Biochemist: The target is a DM2 domain-containing protein from flowering plants (Mesangiospermae): MLSSGSIKPAQKERKPKKEREASDESPRKGKRQKGSTGFLAPLQLSDALMKFIGTGETELPRSDVVKRIWDYIKENNLQDPADKRNIICDEKLKELFEVDYFTGFTVSKLLTAHFIKMK

The starting design is an 81-residue minibinder: SEKELARRKRRAKRKMRRLLRKAKRIVPGFSEEMEEKAEDLMFEQELLLDEGPNEMVDEVADHYQKQLDELIAAYKKLKAQ

The two are predicted to dock like this:
């Protein structure tokens, strides 16, 4: 009855053209530099974070890790049902963040210690 | 509803981009370092809006907008000396 997959509005999820071109004026050079600093740039992971992720990467962008943390939280239903802004840690997250409970707003703060800045 | 929530997320992202574009135009010499920090705020907001709890959408939008406003204000102060 309700066709789920067909709703995929086509992969043109990124209206082709403009988003990138606007912020990326010098495509060739900007392409590499754009991903080399800040929130999107790969940083070395702490041992605890590498263990949590478990896929072998030693460097990842903060953006990627934050996304992976939220995916993990959702897949394991770790949001507090009484207030879904808050997270009840399972054993794996407790080992990483060393708290039993946190507000979702603080994920980036909790992760800061787990990225090694090479400056 | 989900549609309304998505609209609020898009509006928050759009407002951040507008603020940054305006700052680049109004504050001559907006340094590359300040621009990078501002873009990081935009990217962090966007990610948390898209991946975080939907119950936090208004708080997230507000938090990062305030951070950007404060960054811009600090930069203006430094340039004005």
């Amino acid at each position: 009855m309700l066709s789920s997959g067909s709703i995929k509005p086509a992969q043109k999820e990124r209206k082709p053209k403009k988003e990138r071109e606007a912020s990326d004026e010098s495509p060739r050079k900007g392409k590499r530099q754009k991903g080399s600093t800040g929130f999107l740039a790969p940083l070395q992971l702490s041992d605890a974070l590498m263990k949590f992720i478990g896929t072998g990467e030693t460097e990842l962008p903060r953006s990627d890790v934050v996304k992976r943390i939220w995916d993990y939280i959702k897949e394991n239903n770790l949001q507090d049902p009484a207030d879904k802004r808050n997270i009840i840690c399972d054993e794996k997250l407790k080992e990483l963040f060393e708290v039993d409970y946190f507000t979702g707003f603080t994920v980036s703060k909790l992760l800061t210690a787990h990225f090694i800045k090479m400056k | 509803s989900e549609k309304e929530l998505a609209r609020r997320k898009r509006r928050a992202k759009r407002k951040m981009r507008r603020l940054l574009r305006k700052a680049k135009r109004i504050v001559p010499g907006f340094s590359e370092e300040m621009e990078e920090k501002a873009e990081d705020l935009m990217f962090e907001q966007e990610l948390l809006l898209d991946e975080g709890p939907n119950e936090m959408v208004d708080e997230v939008a507000d938090h990062y907008q305030k951070q950007l406003d404060e960054l811009i204000a600090a930069y203006k102060k430094l340039k004005a000396q």

Where do they meet?

Structural biologist: The structures and binding outcomes here are all predictions, with no measurements behind them. The binder's second helix lies across target Phe39, Ser63, Val66, Lys67 and Trp70. The following loop turns against Trp70, and the third helix meets target Lys84, Arg85, Gly104 and Phe105. The site thus mixes aromatic rings with positive charges.

Biochemist: Each variant is made from the best design so far, the incumbent, and compared with it. What does P53V do?

Structural biologist: It is expected to reduce affinity. The loop proline rests against target Trp70 and Arg85; valine keeps Trp70 but trades Arg85 for Gln79, and nearby binder residues also lose contacts. Proline's rigidity may help shape this turn.

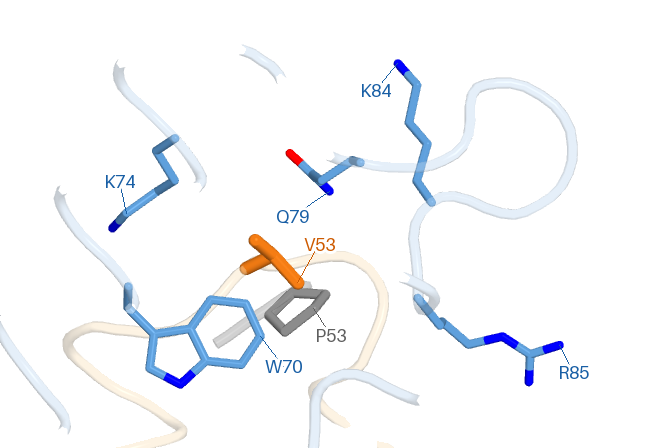
P53V near target Trp70, Gln79 and Arg85, with the old side chain gray, the new one orange and target residues blue. These views use one predicted model apiece and draw its polar contacts as dashes; the text follows the consensus of the predictions, so the two can differ.

Biochemist: And E55W, in the third helix?

Structural biologist: It is predicted to destabilize the complex greatly. Tryptophan touches target Lys84 and Arg85, as glutamate does, but the binder shifts. Removing a negative charge beside these basic residues is a plausible cost.

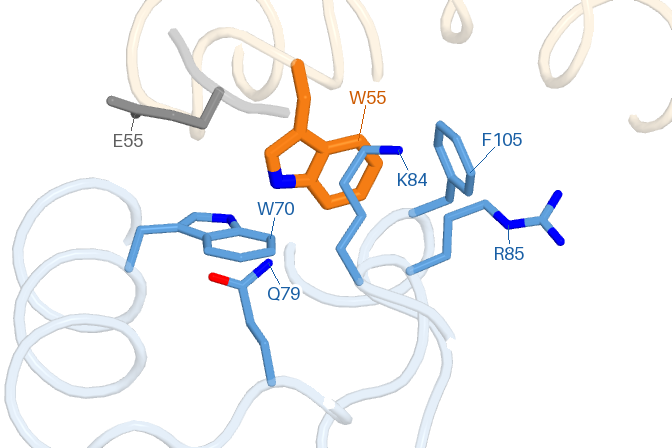
E55W near target Lys84 and Arg85, with the old binder overlaid on the new pose.

Biochemist: What if E44M accompanies E55W?

Structural biologist: The pair is also expected to reduce affinity sharply. Binder position 44 leaves target Phe39 for Arg62 and Ser108 as the binder moves. The new tryptophan also reaches target Phe105, but the added contacts evidently don't compensate.

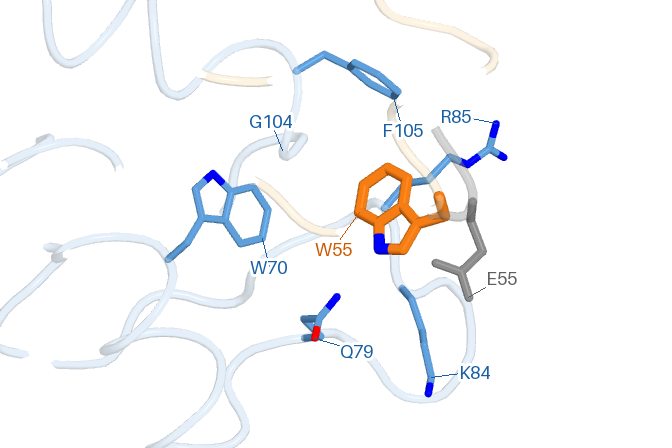
E55W with target Lys84, Arg85 and Phe105.

Biochemist: How about P53Y?

Structural biologist: It is predicted to destabilize the complex severely. No reliable bound arrangement emerges. Tyrosine may fit poorly in the turn where proline meets target Trp70 and Arg85.

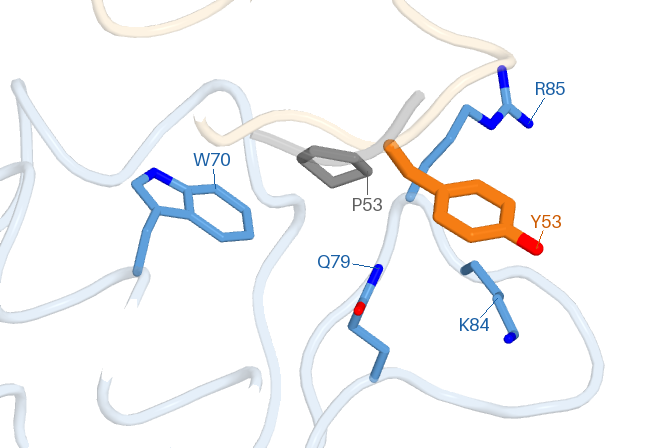
P53Y overlaid on the earlier pose, near target Trp70 and Arg85.

Biochemist: What about F43E, in the second helix?

Structural biologist: It is expected to enhance affinity, and the variant becomes the incumbent. Glutamate keeps phenylalanine's contact with target Phe39, drops Leu40 and forms a salt bridge with Arg32. A flexible polar side chain may suit this edge better than a ring, though the whole binder shifts, so the bridge need not be the cause.

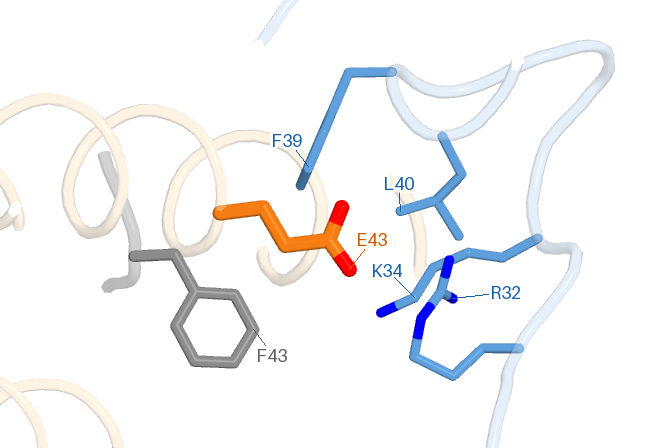
F43E with target Arg32, Phe39 and Leu40.

Biochemist: And R7E, in the first helix?

Structural biologist: Predicted affinity is about unchanged, so the incumbent stays. Neither side chain touches the target consistently. Binder Glu43 loses its bridge to target Arg32, suggesting that bridge matters little.

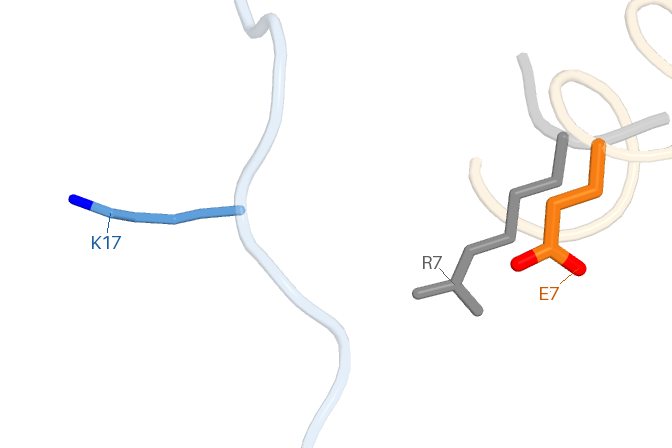
R7E with target Lys17.

Biochemist: What does M56L do?

Structural biologist: It is predicted to leave stability much the same, and isn't kept. Leucine covers target Arg85, Gly104 and Phe105 just as methionine does, so either hydrophobic side chain seems to serve.

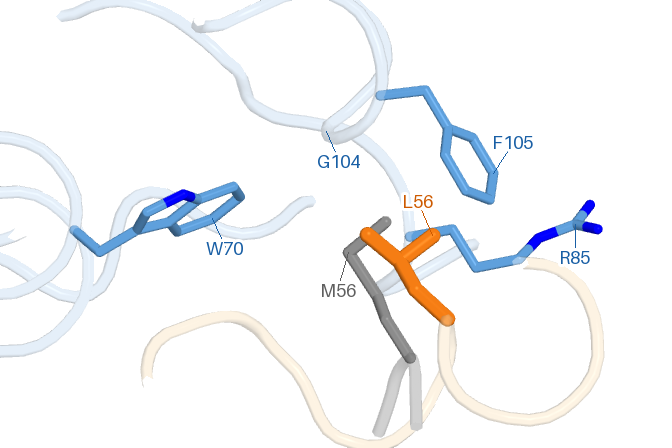
M56L with target Arg85, Gly104 and Phe105.

Biochemist: And E43R with L48I?

Structural biologist: Little change in affinity is expected, and neither carries forward. Binder Arg43 keeps target Phe39 but loses the salt bridge and sits near the like charge of target Lys31. At binder position 48, isoleucine holds target Phe105 but releases Trp70, which binder Met56 picks up. A negative charge at 43 appears dispensable.

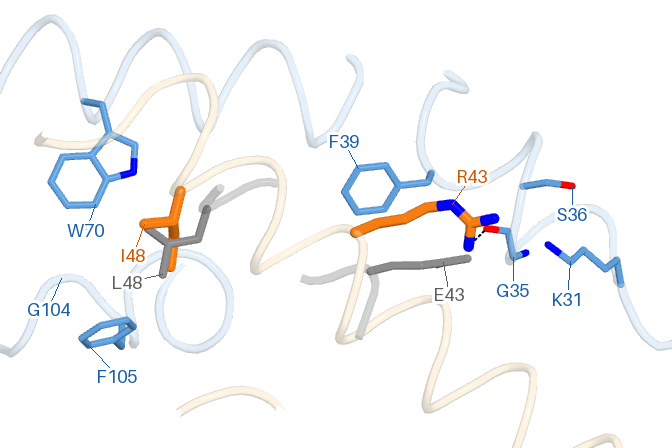
E43R and L48I with target Lys31, Phe39, Trp70 and Phe105.

Biochemist: How does R17Y fare?

Structural biologist: Predicted stability is essentially the same, so the incumbent stands. This first-helix position makes no lasting target contact with either side chain.

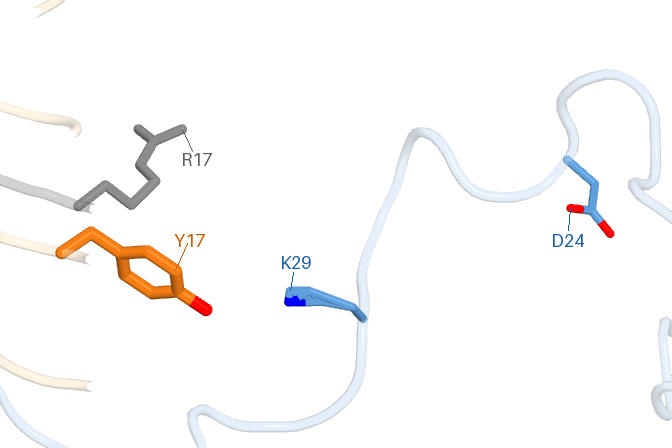
R17Y with target Asp24 and Lys29.

Biochemist: What about R7K with P53Y?

Structural biologist: Together they are expected to reduce affinity greatly. The incumbent's proline lies against target Trp70 and Gln79, whereas this variant cannot be placed reliably. Tyrosine is the likelier cause, given its earlier effect alone.

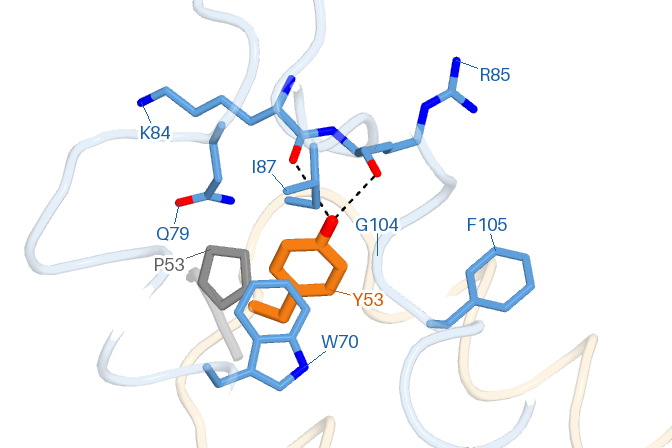
P53Y with target Trp70, Gln79 and Arg85.

Biochemist: And E51G with H63F?

Structural biologist: They are predicted to destabilize the complex. Binder Glu51 lies against target Lys67 and Trp70, with a backbone hydrogen bond to Lys74; glycine only grazes the latter two. Binder position 63 keeps target Phe105, and the pose changes. Glycine may cost both packing and helix stability, but its effect isn't isolated.

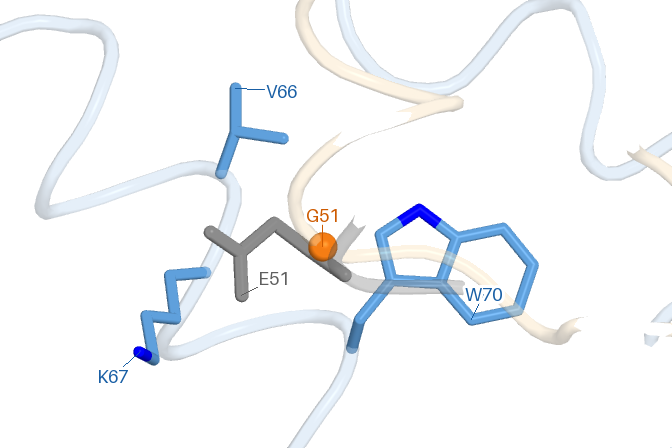
E51G with target Val66, Lys67 and Trp70.

Biochemist: What happens with L47H and E51V?

Structural biologist: The pair is predicted to stabilize the complex, giving a new incumbent. Histidine retains leucine's contacts with target Phe39, Ser63 and Val66 and adds a hydrogen bond to the Ser63 backbone. Valine preserves glutamate's packing and the backbone bond to target Lys74. Binder Met56 also gains target Trp70. Adding a polar bond while keeping the packing may explain the gain, though neither substitution can be credited alone.

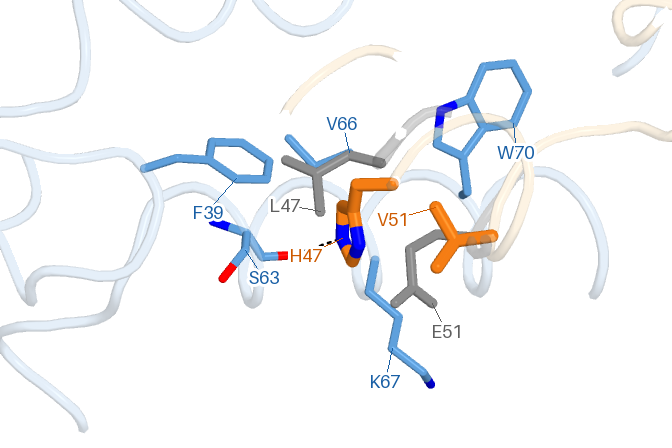
L47H and E51V with target Phe39, Ser63, Lys67 and Trp70.

Biochemist: And M56T?

Structural biologist: It is expected to reduce affinity drastically. Methionine now spans target Trp70, Arg85, Gly104 and Phe105; with threonine, the binder's placement is uncertain. Since leucine is tolerated, threonine is probably too short and polar for this patch.

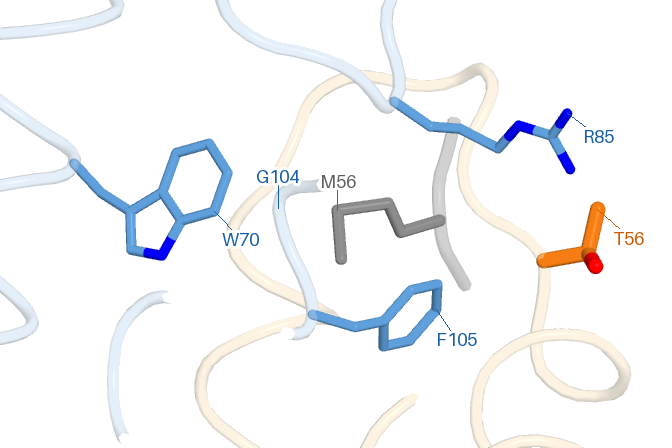
M56T overlaid on the earlier pose, near target Trp70, Arg85 and Phe105.

Biochemist: How about E44I with E59D?

Structural biologist: They are expected to enhance affinity, and both join the incumbent. Isoleucine keeps the contact with target Phe39, offering the ring a more hydrophobic partner. Aspartate retains the salt bridge to target Arg85 and the contact with Phe105. Binder Glu55 also gains a hydrogen bond to target Gln79. Either substitution, or both, could be responsible.

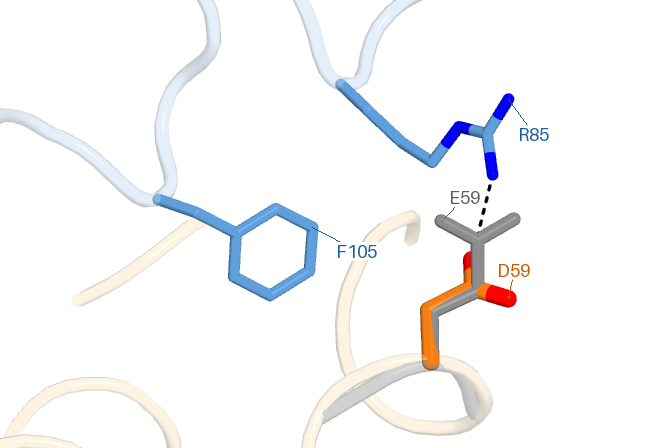
E59D near target Arg85 and Phe105, with the old binder overlaid on the new pose.

Biochemist: What does E55L do?

Structural biologist: It is predicted to destabilize the complex markedly. Leucine touches target Lys84 and Arg85 but cannot make glutamate's hydrogen bond to Gln79, and the binder moves. As with tryptophan, hydrophobic contact seems a poor replacement for the carboxylate.

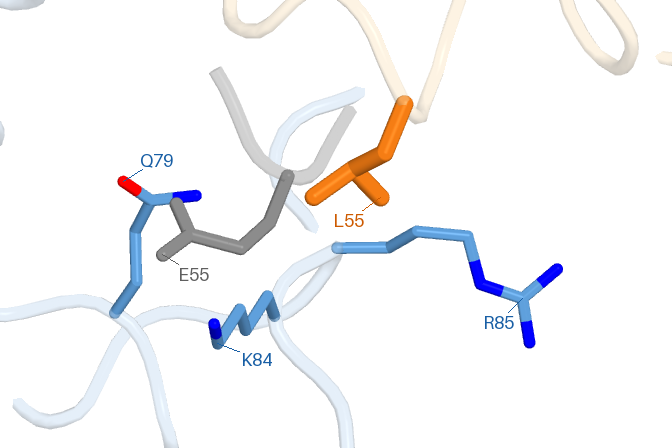
E55L with target Gln79, Lys84 and Arg85.

Biochemist: And Q45E with E55M?

Structural biologist: A large reduction in affinity is expected, with no dependable pose to inspect. In the incumbent, Gln45 only brushes target Phe105, while Glu55 engages target Gln79 and Lys84. Losing that glutamate is the likelier explanation, though Q45E may contribute.

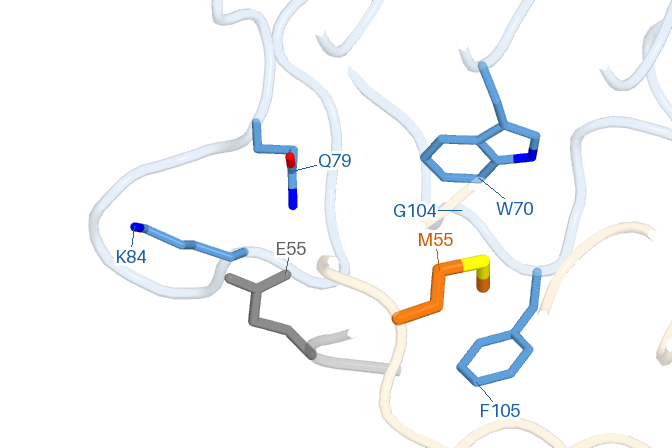
E55M overlaid on the earlier pose, near target Gln79 and Lys84.

Biochemist: What about I44S?

Structural biologist: It is predicted to destabilize the complex. Serine still touches target Phe39 and adds a hydrogen bond to Ser108, but the binder shifts and its Glu55 loses target Gln79. The new bond apparently cannot offset that loss and the smaller hydrophobic surface.

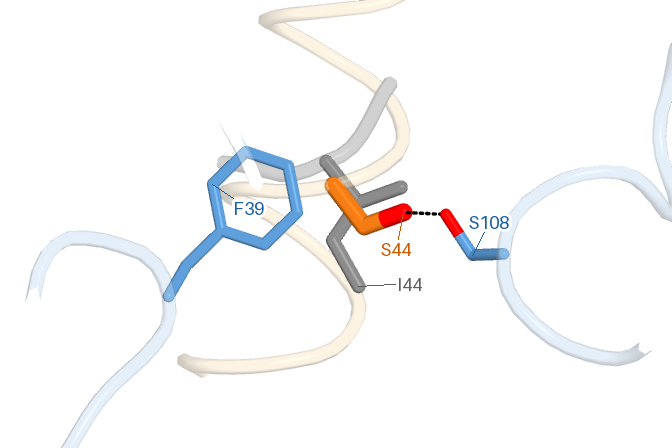
I44S with target Phe39 and Ser108.

Biochemist: And E32D?

Structural biologist: Affinity is expected to stay about level, so the incumbent remains. The pose moves, but neither acid at this second-helix position holds a target contact.

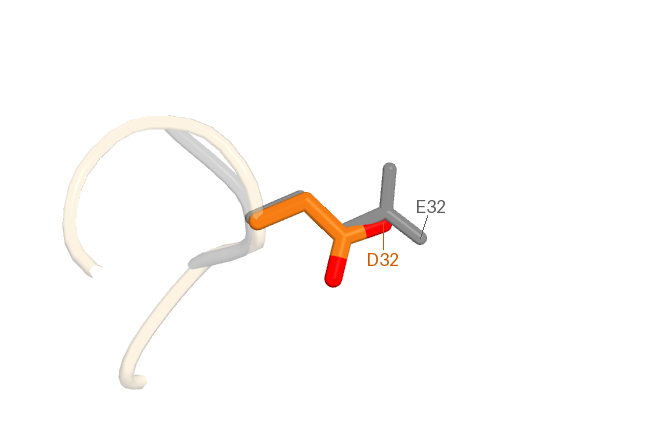
E32D, with the old binder overlaid on the new pose and no target residue close enough to draw.

Biochemist: How do Q45M and E55D fare?

Structural biologist: They are predicted to destabilize the complex strongly, leaving no trustworthy pose. Aspartate keeps the charge but may be too short to reach target Gln79 as glutamate does. The change at binder position 45, beside target Phe105, could also matter.

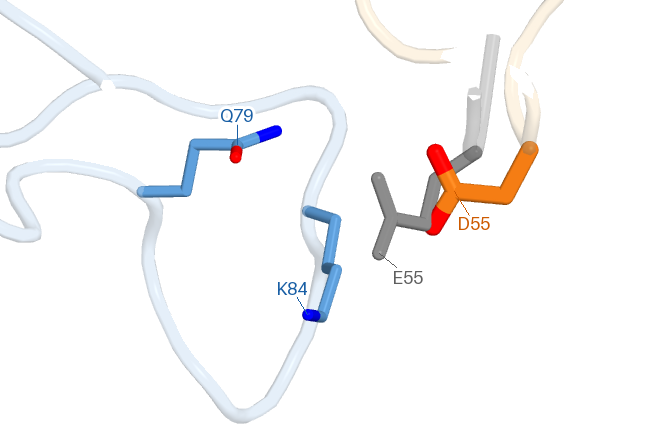
E55D with target Gln79 and Lys84.

Biochemist: Which design is best overall?

Structural biologist: The one carrying F43E, E44I, L47H, E51V and E59D, which together are expected to enhance affinity greatly over the start. Its interface is confidently predicted, and its sequence is: SEKELARRKRRAKRKMRRLLRKAKRIVPGFSEEMEEKAEDLMEIQEHLLDVGPNEMVDDVADHYQKQLDELIAAYKKLKAQ

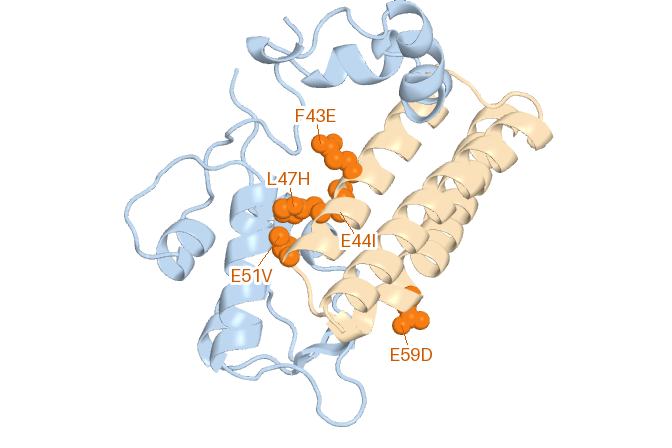
The final complex, with the target pale blue, the binder pale orange and side chains that differ from the start as orange spheres.

Biochemist: So what does this target want from a binder?

Structural biologist: Around target Phe39, the predictions favor a long polar side chain at binder position 43, isoleucine at 44, and histidine at 47, which also bonds to the target Ser63 backbone. Binder Val51 supplies packing against target Lys67, while the backbone at 51 and 52 bonds to target Lys74.

Target Trp70 and Phe105 are best covered by hydrophobic side chains: binder Leu48 and Met56, with leucine tolerated at 56, and Pro53 holding the turn against Trp70. Binder His63 also rests on Phe105. The neighboring basic patch favors acids, with binder Glu55 meeting target Gln79 and Lys84, and binder Asp59 pairing with target Arg85.

The predictions argue against replacing Pro53 or Glu55, putting small polar residues at 44 or 56, and possibly using glycine at 51. Single substitutions at binder positions 7, 17 and 32, outside the interface, make little predicted difference.